# Interface mutations in a minibinder against an EthD domain-containing protein

The target was a bacterial EthD domain-containing protein. Its binding site comprised a loop of mixed acidic and hydrophobic residues, together with neighbouring parts of helices and strands.

Target sequence: MIKAYVLYPNKDDVIFDFDYYCNKHVPMIGELLGEAVKGATVDEGIANVVPGETAPYVAISTISFDSIESFQTAFGPNADKIKADVPNFTNTAPTIQLCEQKI

Starting binder, 91 residues: SPDELSEAEVREFVRIHAEPLRELMRRRVEREAAEEGESEGELEAKLAELDEFFSPDNFYEAVLANRAEFKRAKREKQSAIVRLAMRLFDQ

Folding the sequences together gives this model.
């Protein structure tokens, strides 16, 4: 299982609309990418485990795929549409990292 | 009280968040107008209401009137700030 980790950095003036993200943005990804998407999670950053430090990410989400090839084939044609939607829910730019799930 | 934003904290909150919130909600208003086929006049009226709500004086008064709720939103979750601001505008 391959997971695309979508990491939204925190900052002092961050705004993140989780209702739009969960109810509009992620479902749009599911429609665009179709059966390539095997799962998705969305997590809100709440704290740094180090006292006195802010959470590094306001949001972390994952989208699951069977393989890197499945991800590239589905995501590549849709990357621009997905990126263009980001200002509708946040003023922070995500970093995306592909990971192989080990457990 | 320690469970409410002080007046100084309200001013700082407005300084930091008013414009990012206005920009986000402007996109929401424009998107909803397009989805629902609203006229240019309906859109302009809604955008004028938004700009008035987020003017420095009006948004200061809205946050001040809800200083306990905004204090909790700041402590608990970032999403609570957006949800609270949208709820107050949509009233």
């Amino acid at each position: 299982m391959i997971k695309a980790y979508v990491l939204y950095p925190n900052k002092d003036d961050v705004i993140f609309d989780f209702d739009y993200y969960c109810n509009k943005h992620v479902p749009m990804i599911g429609e665009l990418l179709g059966e390539a998407v095997k799962g998705a999670t969305v997590d809100e950053g709440i704290a740094n485990v180090v006292p006195g430090e802010t959470a590094p990410y306001v949001a972390i989400s994952t989208i699951s795929f069977d393989s890197i090839e499945s991800f590239q084939t589905a995501f590549g044609p849709n990357a621009d549409k997905i990126k263009a939607d980001v200002p509708n829910f946040t003023n922070t730019a995500p970093t995306i990292q592909l990971c192989e799930q080990k457990i | 009280s320690p469970d409410e934003l002080s007046e100084a904290e309200v001013r700082e909150f407005v300084r930091i968040h008013a414009e990012p919130l206005r920009e986000l909600m402007r996109r929401r208003v424009e998107r909803e107008a397009a989805e629902e086929g609203e006229s240019e006049g309906e859109l302009e009226a809604k955008l004028a209401e938004l700009d008035e709500f987020f003017s420095p004086d009006n948004f200061y008064e809205a946050v001040l009137a809800n200083r306990a709720e905004f204090k909790r939103a700041k402590r608990e979750k970032q999403s609570a700030i957006v949800r609270l601001a949208m709820r107050l505008f949509d009233q």

In the starting design, binder helix 1 ran past target D13 and I15 towards Y20, P87, N88 and F89. Binder helix 5 lay along the target segment from V14 to D19, with its first residues near target E44 and V58. All structures and binding outcomes were computational predictions, and none was measured experimentally. Each mutant was made from, and compared with, the best design up to that point, called the current lead.

## K77->G

K77->G made predicted binding stronger. Binder K77, in the loop preceding helix 5, had rested against target E44, which glycine only grazed. The adjacent binder Q78 left target V58 and settled against I15, F16 and F18, while binder S79 lost a hydrogen bond to target E44. Although lysine would seem to suit a nearby glutamate, the backbone freedom of glycine may have been worth more, allowing Q78 to fit closely against the target loop. This mutant became the current lead.

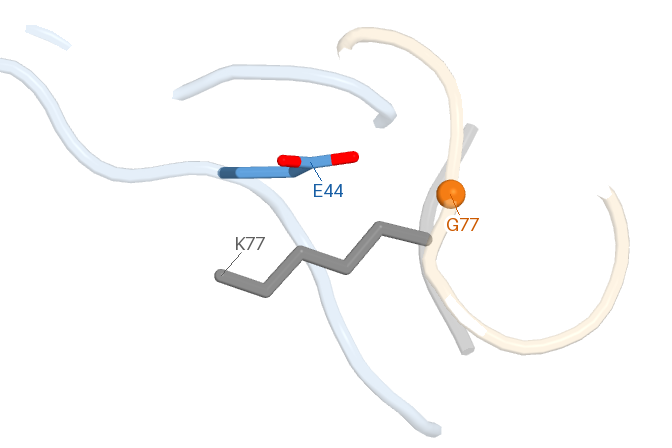
K77->G beside target E44, with the old side chain in gray, the new residue in orange and target residues in blue. In every panel, a dashed line is a polar contact in that particular model; the text goes by what most predictions agree on, which may be fewer bonds.

## R27->I/G77->N

The R27->I/G77->N mutant scored far below the current lead. In helix 1, isoleucine preserved the arginine's contact with target P87 and added N88. Asparagine at 77 restored packing against target E44, but binder Q78 lost its hydrogen bonds to the backbone of target V14 and F16, along with its I15 contact. This was consistent with glycine helping to position Q78, although the effects of the paired mutations could not be separated.

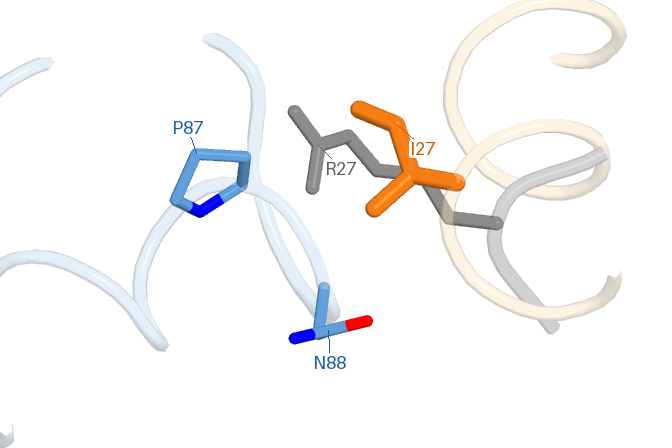
R27->I with target P87 and N88.

## R31->A

Predicted binding was weaker with R31->A. The helix 1 arginine had lain against target Y20 and hydrogen-bonded to N88, whereas alanine made no lasting contact. Nearby binder residues gained interactions: R27 bonded to the backbone of target P87, and R28 contacted target Y20 and formed a salt bridge with D17. These apparently did not make up for a side chain long enough to cover an aromatic ring while donating a hydrogen bond.

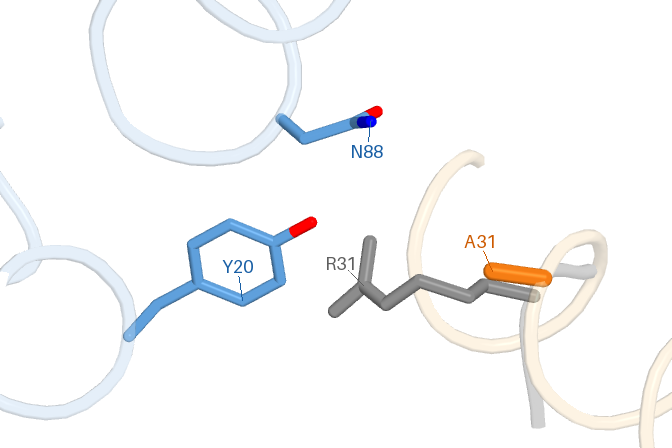
R31->A with target Y20 and N88.

## L21->R/V82->A

Combining L21->R with V82->A gave much weaker predicted binding. In the current lead, L21 of helix 1 contacted target I15, and V82 of helix 5 contacted target D17. The mutant could not be placed reliably on the target, so its contacts were unknown. A charge beside hydrophobic I15 and a gap left by the smaller alanine were both plausible causes.

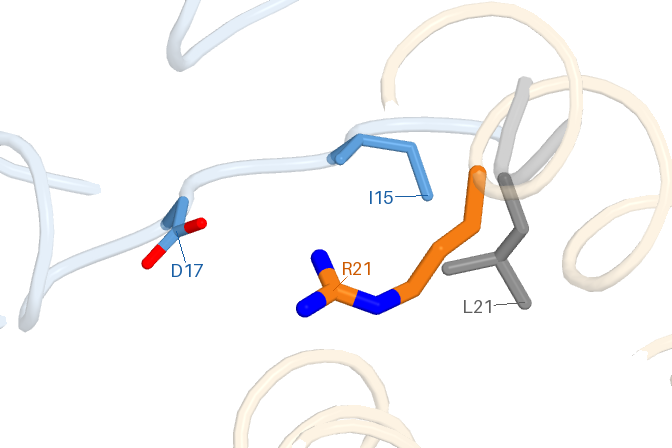
L21->R with target I15 and D17.

## L24->F/Q78->I

L24->F/Q78->I scored below the current lead. In helix 1, phenylalanine retained the leucine's contacts with target I15 and F89 and also reached D17. In helix 5, isoleucine stayed against target V14 and I15 but lost the glutamine's packing with F16 and F18 and its hydrogen bonds to the V14 and F16 backbone. Binder S79 gained contact with target F18 and a hydrogen bond to E44. Losing the glutamine amide was a likely cost, since a hydrocarbon side chain cannot satisfy backbone polar groups, but the larger residue at 24 may also have contributed.

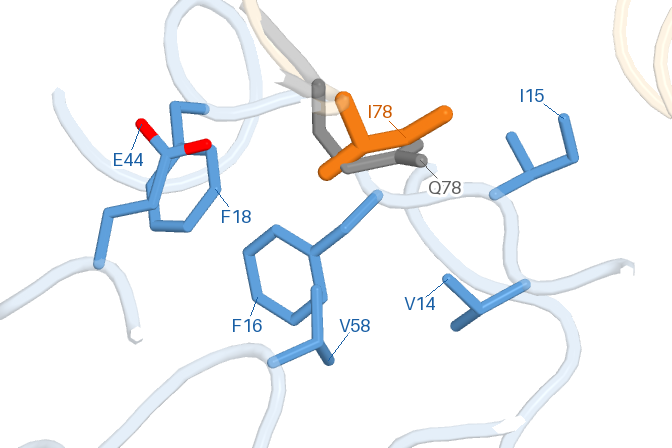
Q78->I with target V14, I15, F16, F18, E44 and V58.

## P20->R/E76->Q

With P20->R/E76->Q, predicted binding was far weaker. Binder P20 in helix 1 had sat against target I15, while E76 in helix 4 had only brushed target E44. No dependable bound arrangement emerged for the mutant. Replacing proline could have reshaped helix 1 and put a long, charged group on a nonpolar patch, though a contribution from neutralising E76 could not be excluded.

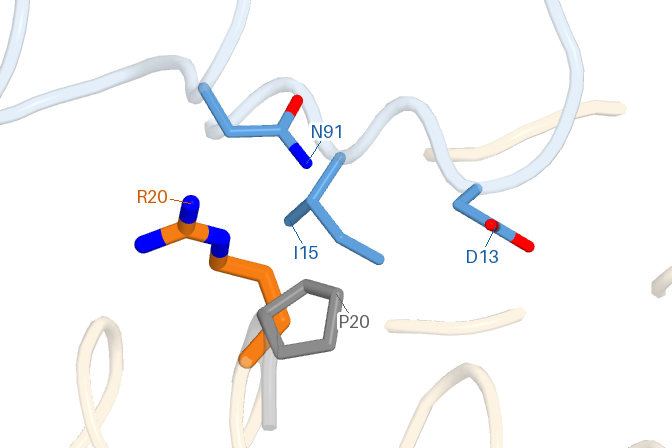
P20->R with target D13, I15 and N91.

## I16->F/L21->V

The helix 1 pair I16->F/L21->V scored far below the current lead. Binder I16 had contacted target D13, and binder L21 had contacted target I15, but the mutant's position was too uncertain to assign new contacts. An aromatic ring may have suited the acidic end of the loop poorly, or valine may have been too short to cover I15. Both mutants that replaced L21 fared badly, which suggested a role for leucine without isolating it.

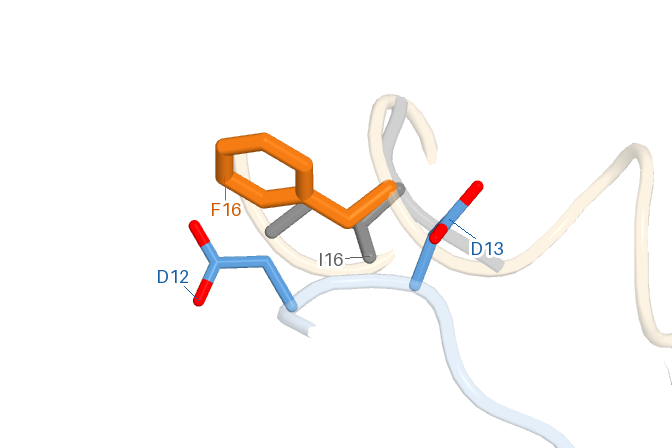
I16->F with target D12 and D13, with the mutant superimposed on the earlier design's pose.

## R27->T

R27->T weakened predicted binding. Threonine kept the contact with target P87 and added N88, and the surrounding interface rearranged. Binder L24 moved from target I15 to N88, and binder R28 engaged target D17 and Y20. Binder R31 lost its hydrogen bond to target N88, and Q78 lost its backbone hydrogen bond to target E44. A short, beta-branched residue is generally less favourable in a helix than arginine, and here it may have shifted the way helix 1 sat on the target.

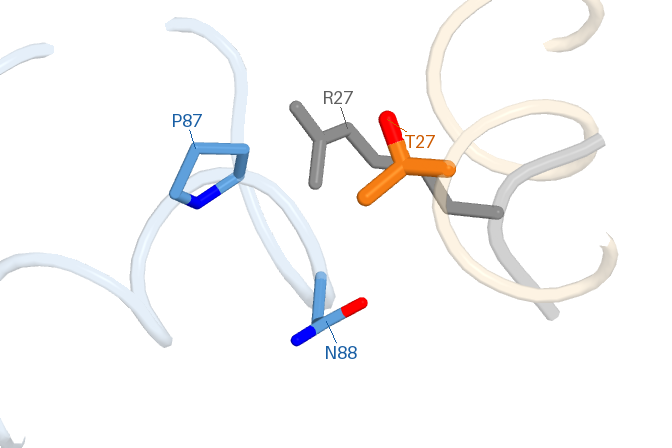
R27->T with target P87 and N88.

## V82->L

The V82->L mutant scored below the current lead. Leucine lay against target D17 just as valine had, and the only other difference was an added contact between binder Q78 and target V58. The contacts did not explain the result, although the space between helix 5 and the target loop may have been better suited to valine.

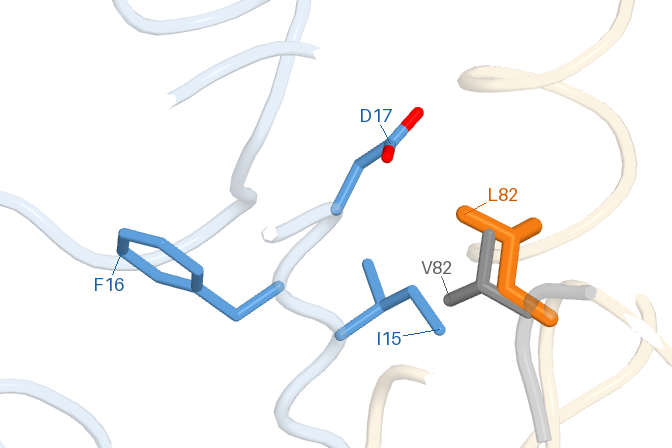
V82->L with target I15, F16 and D17.

## Q78->L/V82->L

Predicted binding was weaker for Q78->L/V82->L. Position 82 again kept its contact with target D17. Leucine at 78 touched target V14 and I15 but gave up the hydrogen bonds to V14, F16 and E44 and the packing against F16 and F18. Leucine resembles glutamine in size but has no amide to pair with the loop backbone. Because V82->L was unfavourable alone, the share due to Q78->L remained uncertain.

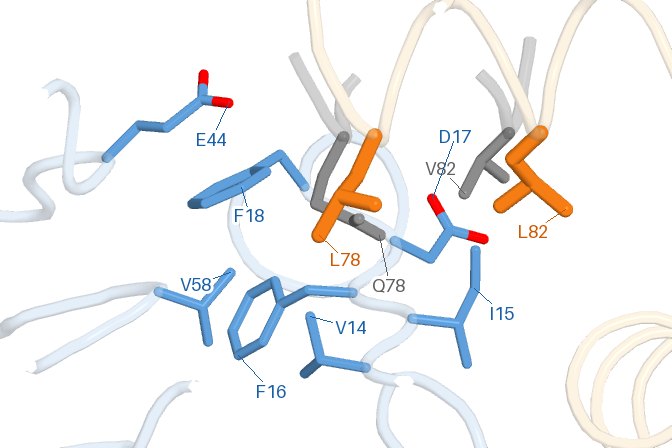
Q78->L/V82->L with target V14 to F18, E44 and V58.

## Q78->Y

Q78->Y scored below the current lead. Tyrosine formed a hydrogen bond to target N10, lay against V14 and V58, and kept the backbone hydrogen bond to E44. Gone were the glutamine's bonds to the V14 and F16 backbone and its packing with I15, F16 and F18, though binder S79 now touched target F18. A new polar partner thus appeared to be a poor exchange for an amide able to both donate to and accept from the loop backbone.

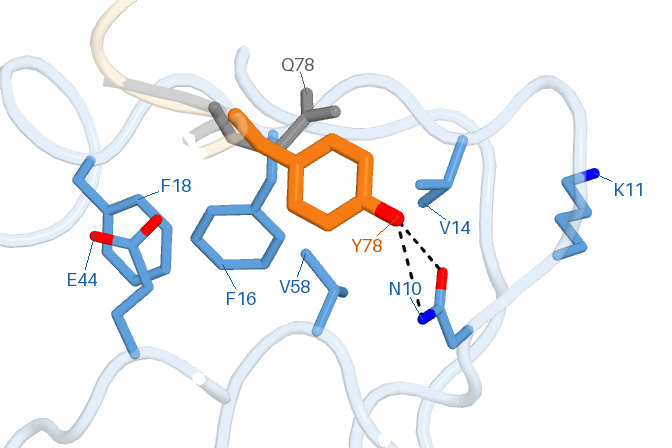
Q78->Y with target N10, K11, V14, F16, F18, E44 and V58.

## V82->N

V82->N made predicted binding far weaker. Valine had rested against target D17, and the asparagine mutant yielded no trustworthy model of the complex. Asparagine is close to valine in size, but it is polar, costly to bury without partners and a poor helix former. Taken with V82->L, this suggested that the position favoured a compact nonpolar side chain, despite facing an aspartate.

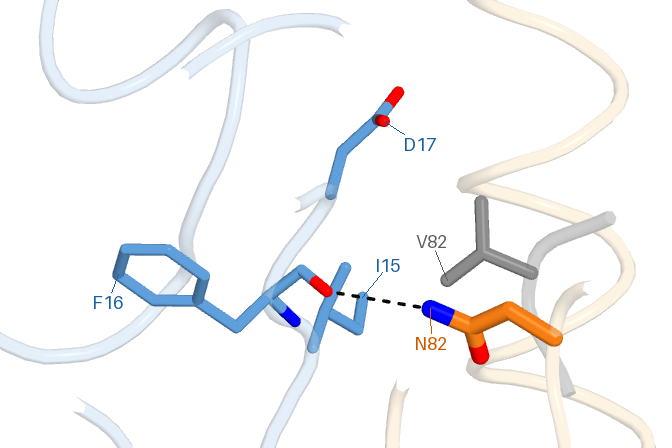
V82->N with target I15, F16 and D17.

## M86->K

The M86->K mutant scored above the current lead. Methionine, one turn along helix 5 from V82, had made only marginal contact with target D17, whereas lysine formed a salt bridge with it. No other contacts changed, so the charge pair was the likely source of the gain. It complemented the salt bridge from binder R83 to target D19, giving helix 5 a basic edge opposite these aspartates. M86->K joined K77->G in the current lead.

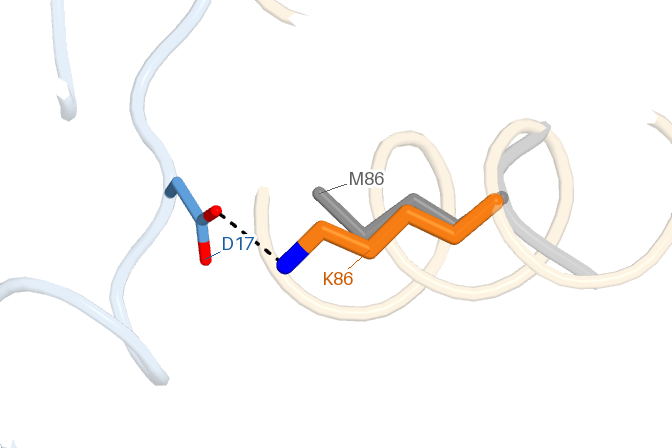
M86->K with target D17.

## Q78->N

Q78->N resulted in weaker predicted binding. Asparagine retained contact with target V14 and I15, the hydrogen bond to the F16 backbone and the backbone hydrogen bond to E44. It lost the bond to the V14 backbone and the packing against F16 and F18, while binder S79 picked up target F18. Since the amide was preserved and only a methylene removed, the reach of glutamine appeared to matter as well as its polarity.

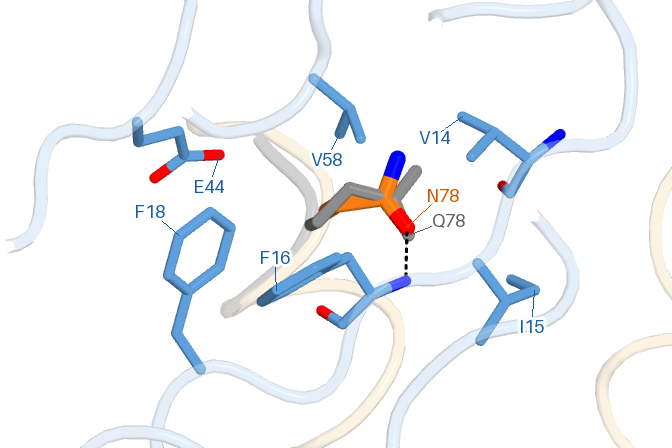
Q78->N with target V14, I15, F16, F18, E44 and V58.

## I16->K/L50->A

Predicted binding was stronger with I16->K/L50->A. Isoleucine in helix 1 had touched only target D13, while lysine reached both D12 and D13. Binder H17 gained contacts with target D13 and I15, binder R27 added target N88, and binder L24 lost target I15. Position 50, in helix 2, had no persistent target contact before or after. A positive charge beside the aspartates offered a reasonable explanation, although no salt bridge was seen and an indirect effect of L50->A was possible. Both mutations were carried into the current lead.

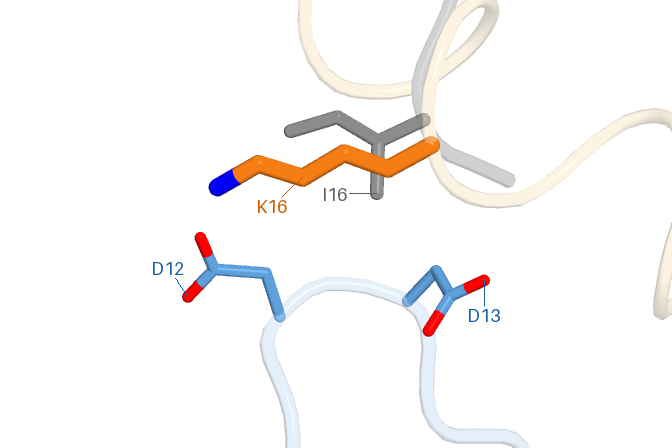
I16->K with target D12 and D13.

## K16->T/Q78->S

K16->T/Q78->S scored far below the current lead. Threonine lost target D12 and scarcely reached D13, and binder H17 lost its contacts with target D13 and I15. Serine still hydrogen-bonded to the backbone of target V14 and F16, but it packed against F16 alone and lacked the backbone bond to E44. Binder S79 gained target F18. Preserving the hydrogen bonds to the loop was therefore not sufficient in this mutant, and either shortened side chain could have contributed to the loss.

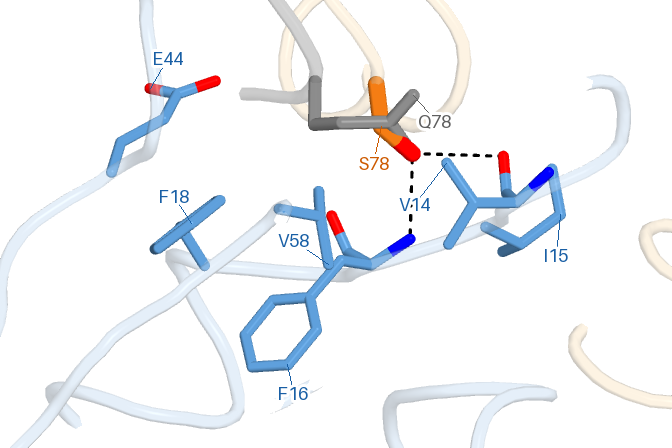
Q78->S with target V14, I15, F16, F18, E44 and V58.

## L24->F

On its own, L24->F gave much weaker predicted binding. Leucine had contacted target F89, and phenylalanine extended this to I15 and D17. Binder S79 also gained packing with target F18 and hydrogen bonds to E44. Earlier in helix 1, however, K16 lost target D13, and H17 lost target D13 and I15. The bulky ring may have levered that part of the helix away from the loop, at a cost greater than the value of the added contacts.

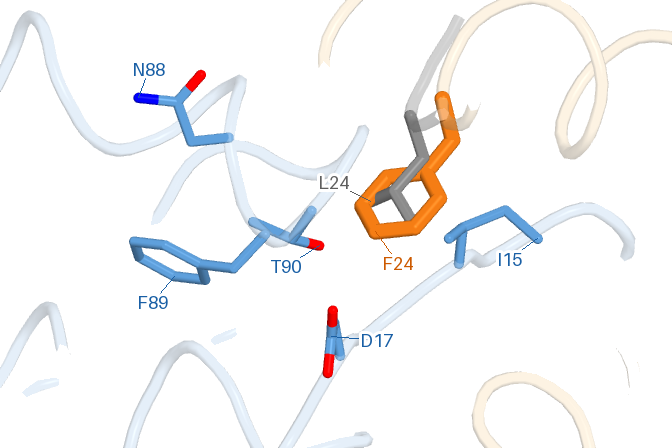
L24->F with target I15, D17, N88, F89 and T90.

## E76->H/V82->H

The E76->H/V82->H mutant scored far below the current lead. Position 76 went from no sustained contact to a glancing one with target E44, and histidine at 82 touched target I15 as well as D17. Binder K16 and H17 both lost target D13, and binder R27 lost target N88, while binder L24 and S79 gained target N88 and F18, respectively. Crowding at 82 would agree with the leucine result there, but the histidines were not tested separately.

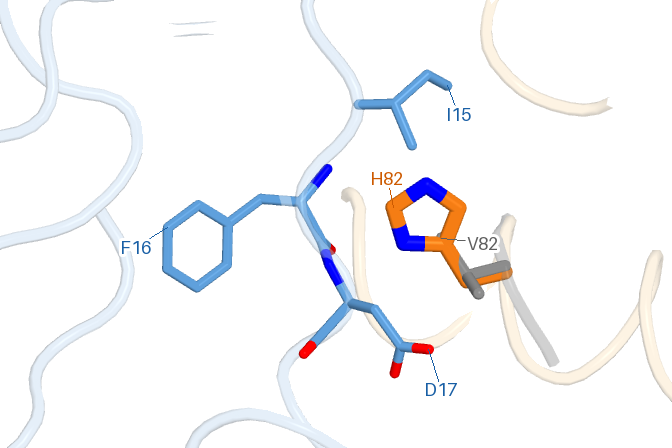
V82->H with target I15, F16 and D17.

## R31->D

R31->D left predicted binding weaker. Aspartate hardly reached target Y20 and did not retain the arginine's hydrogen bond to N88. A new salt bridge between binder E35 and target K24 evidently did not compensate. As with alanine, the simplest inference was that a short side chain could not span Y20 and N88, and a negative charge near this acidic site may have added to the cost.

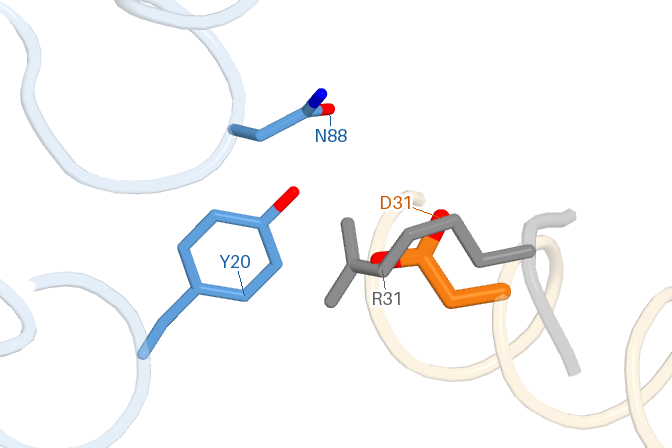
R31->D with target Y20 and N88.

## I16->K/L50->A/K77->G/M86->K

The best design overall carried I16->K/L50->A/K77->G/M86->K. It scored far above the starting design, and its interface was predicted with confidence.

Final sequence: SPDELSEAEVREFVRKHAEPLRELMRRRVEREAAEEGESEGELEAKLAEADEFFSPDNFYEAVLANRAEFKRAKREGQSAIVRLAKRLFDQ

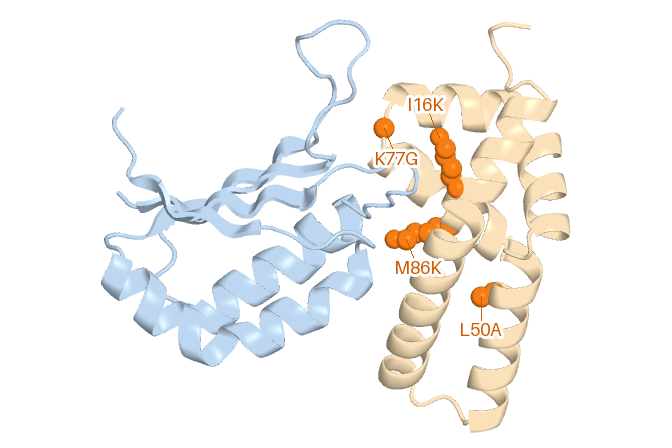
The whole final complex, with the target in pale blue, the binder in pale orange and side chains that differ from the start as orange spheres.

## What the predictions favoured against this target

The predictions favoured a binder that engaged the backbone of the target loop, covered its hydrophobic side chains and set positive charges beside its aspartates. Glutamine at binder position 78 hydrogen-bonded to the backbone of target V14 and F16 while packing from V14 towards F18, and every mutant with a shorter, aliphatic or aromatic residue there scored lower. Glycine at 77 appeared to support this fit.

The nonpolar contacts favoured moderate size. Binder P20 and L21 covered target I15, although they were changed only alongside other residues. Leucine was preferred to phenylalanine at binder position 24, against target F89, and valine to leucine or asparagine at 82, against target D17.

Around this centre, long basic side chains were favoured. Binder K86 and R83 paired with target D17 and D19, though R83 was never varied, and binder K16, introduced together with A50, lay beside target D12 and D13. Binder R27 and R31 covered target P87, N88 and Y20. The predictions argued against shortening those last arginines, replacing Q78, adding bulk at 24 or 82, or making 82 polar, even when the replacement made new contacts of its own.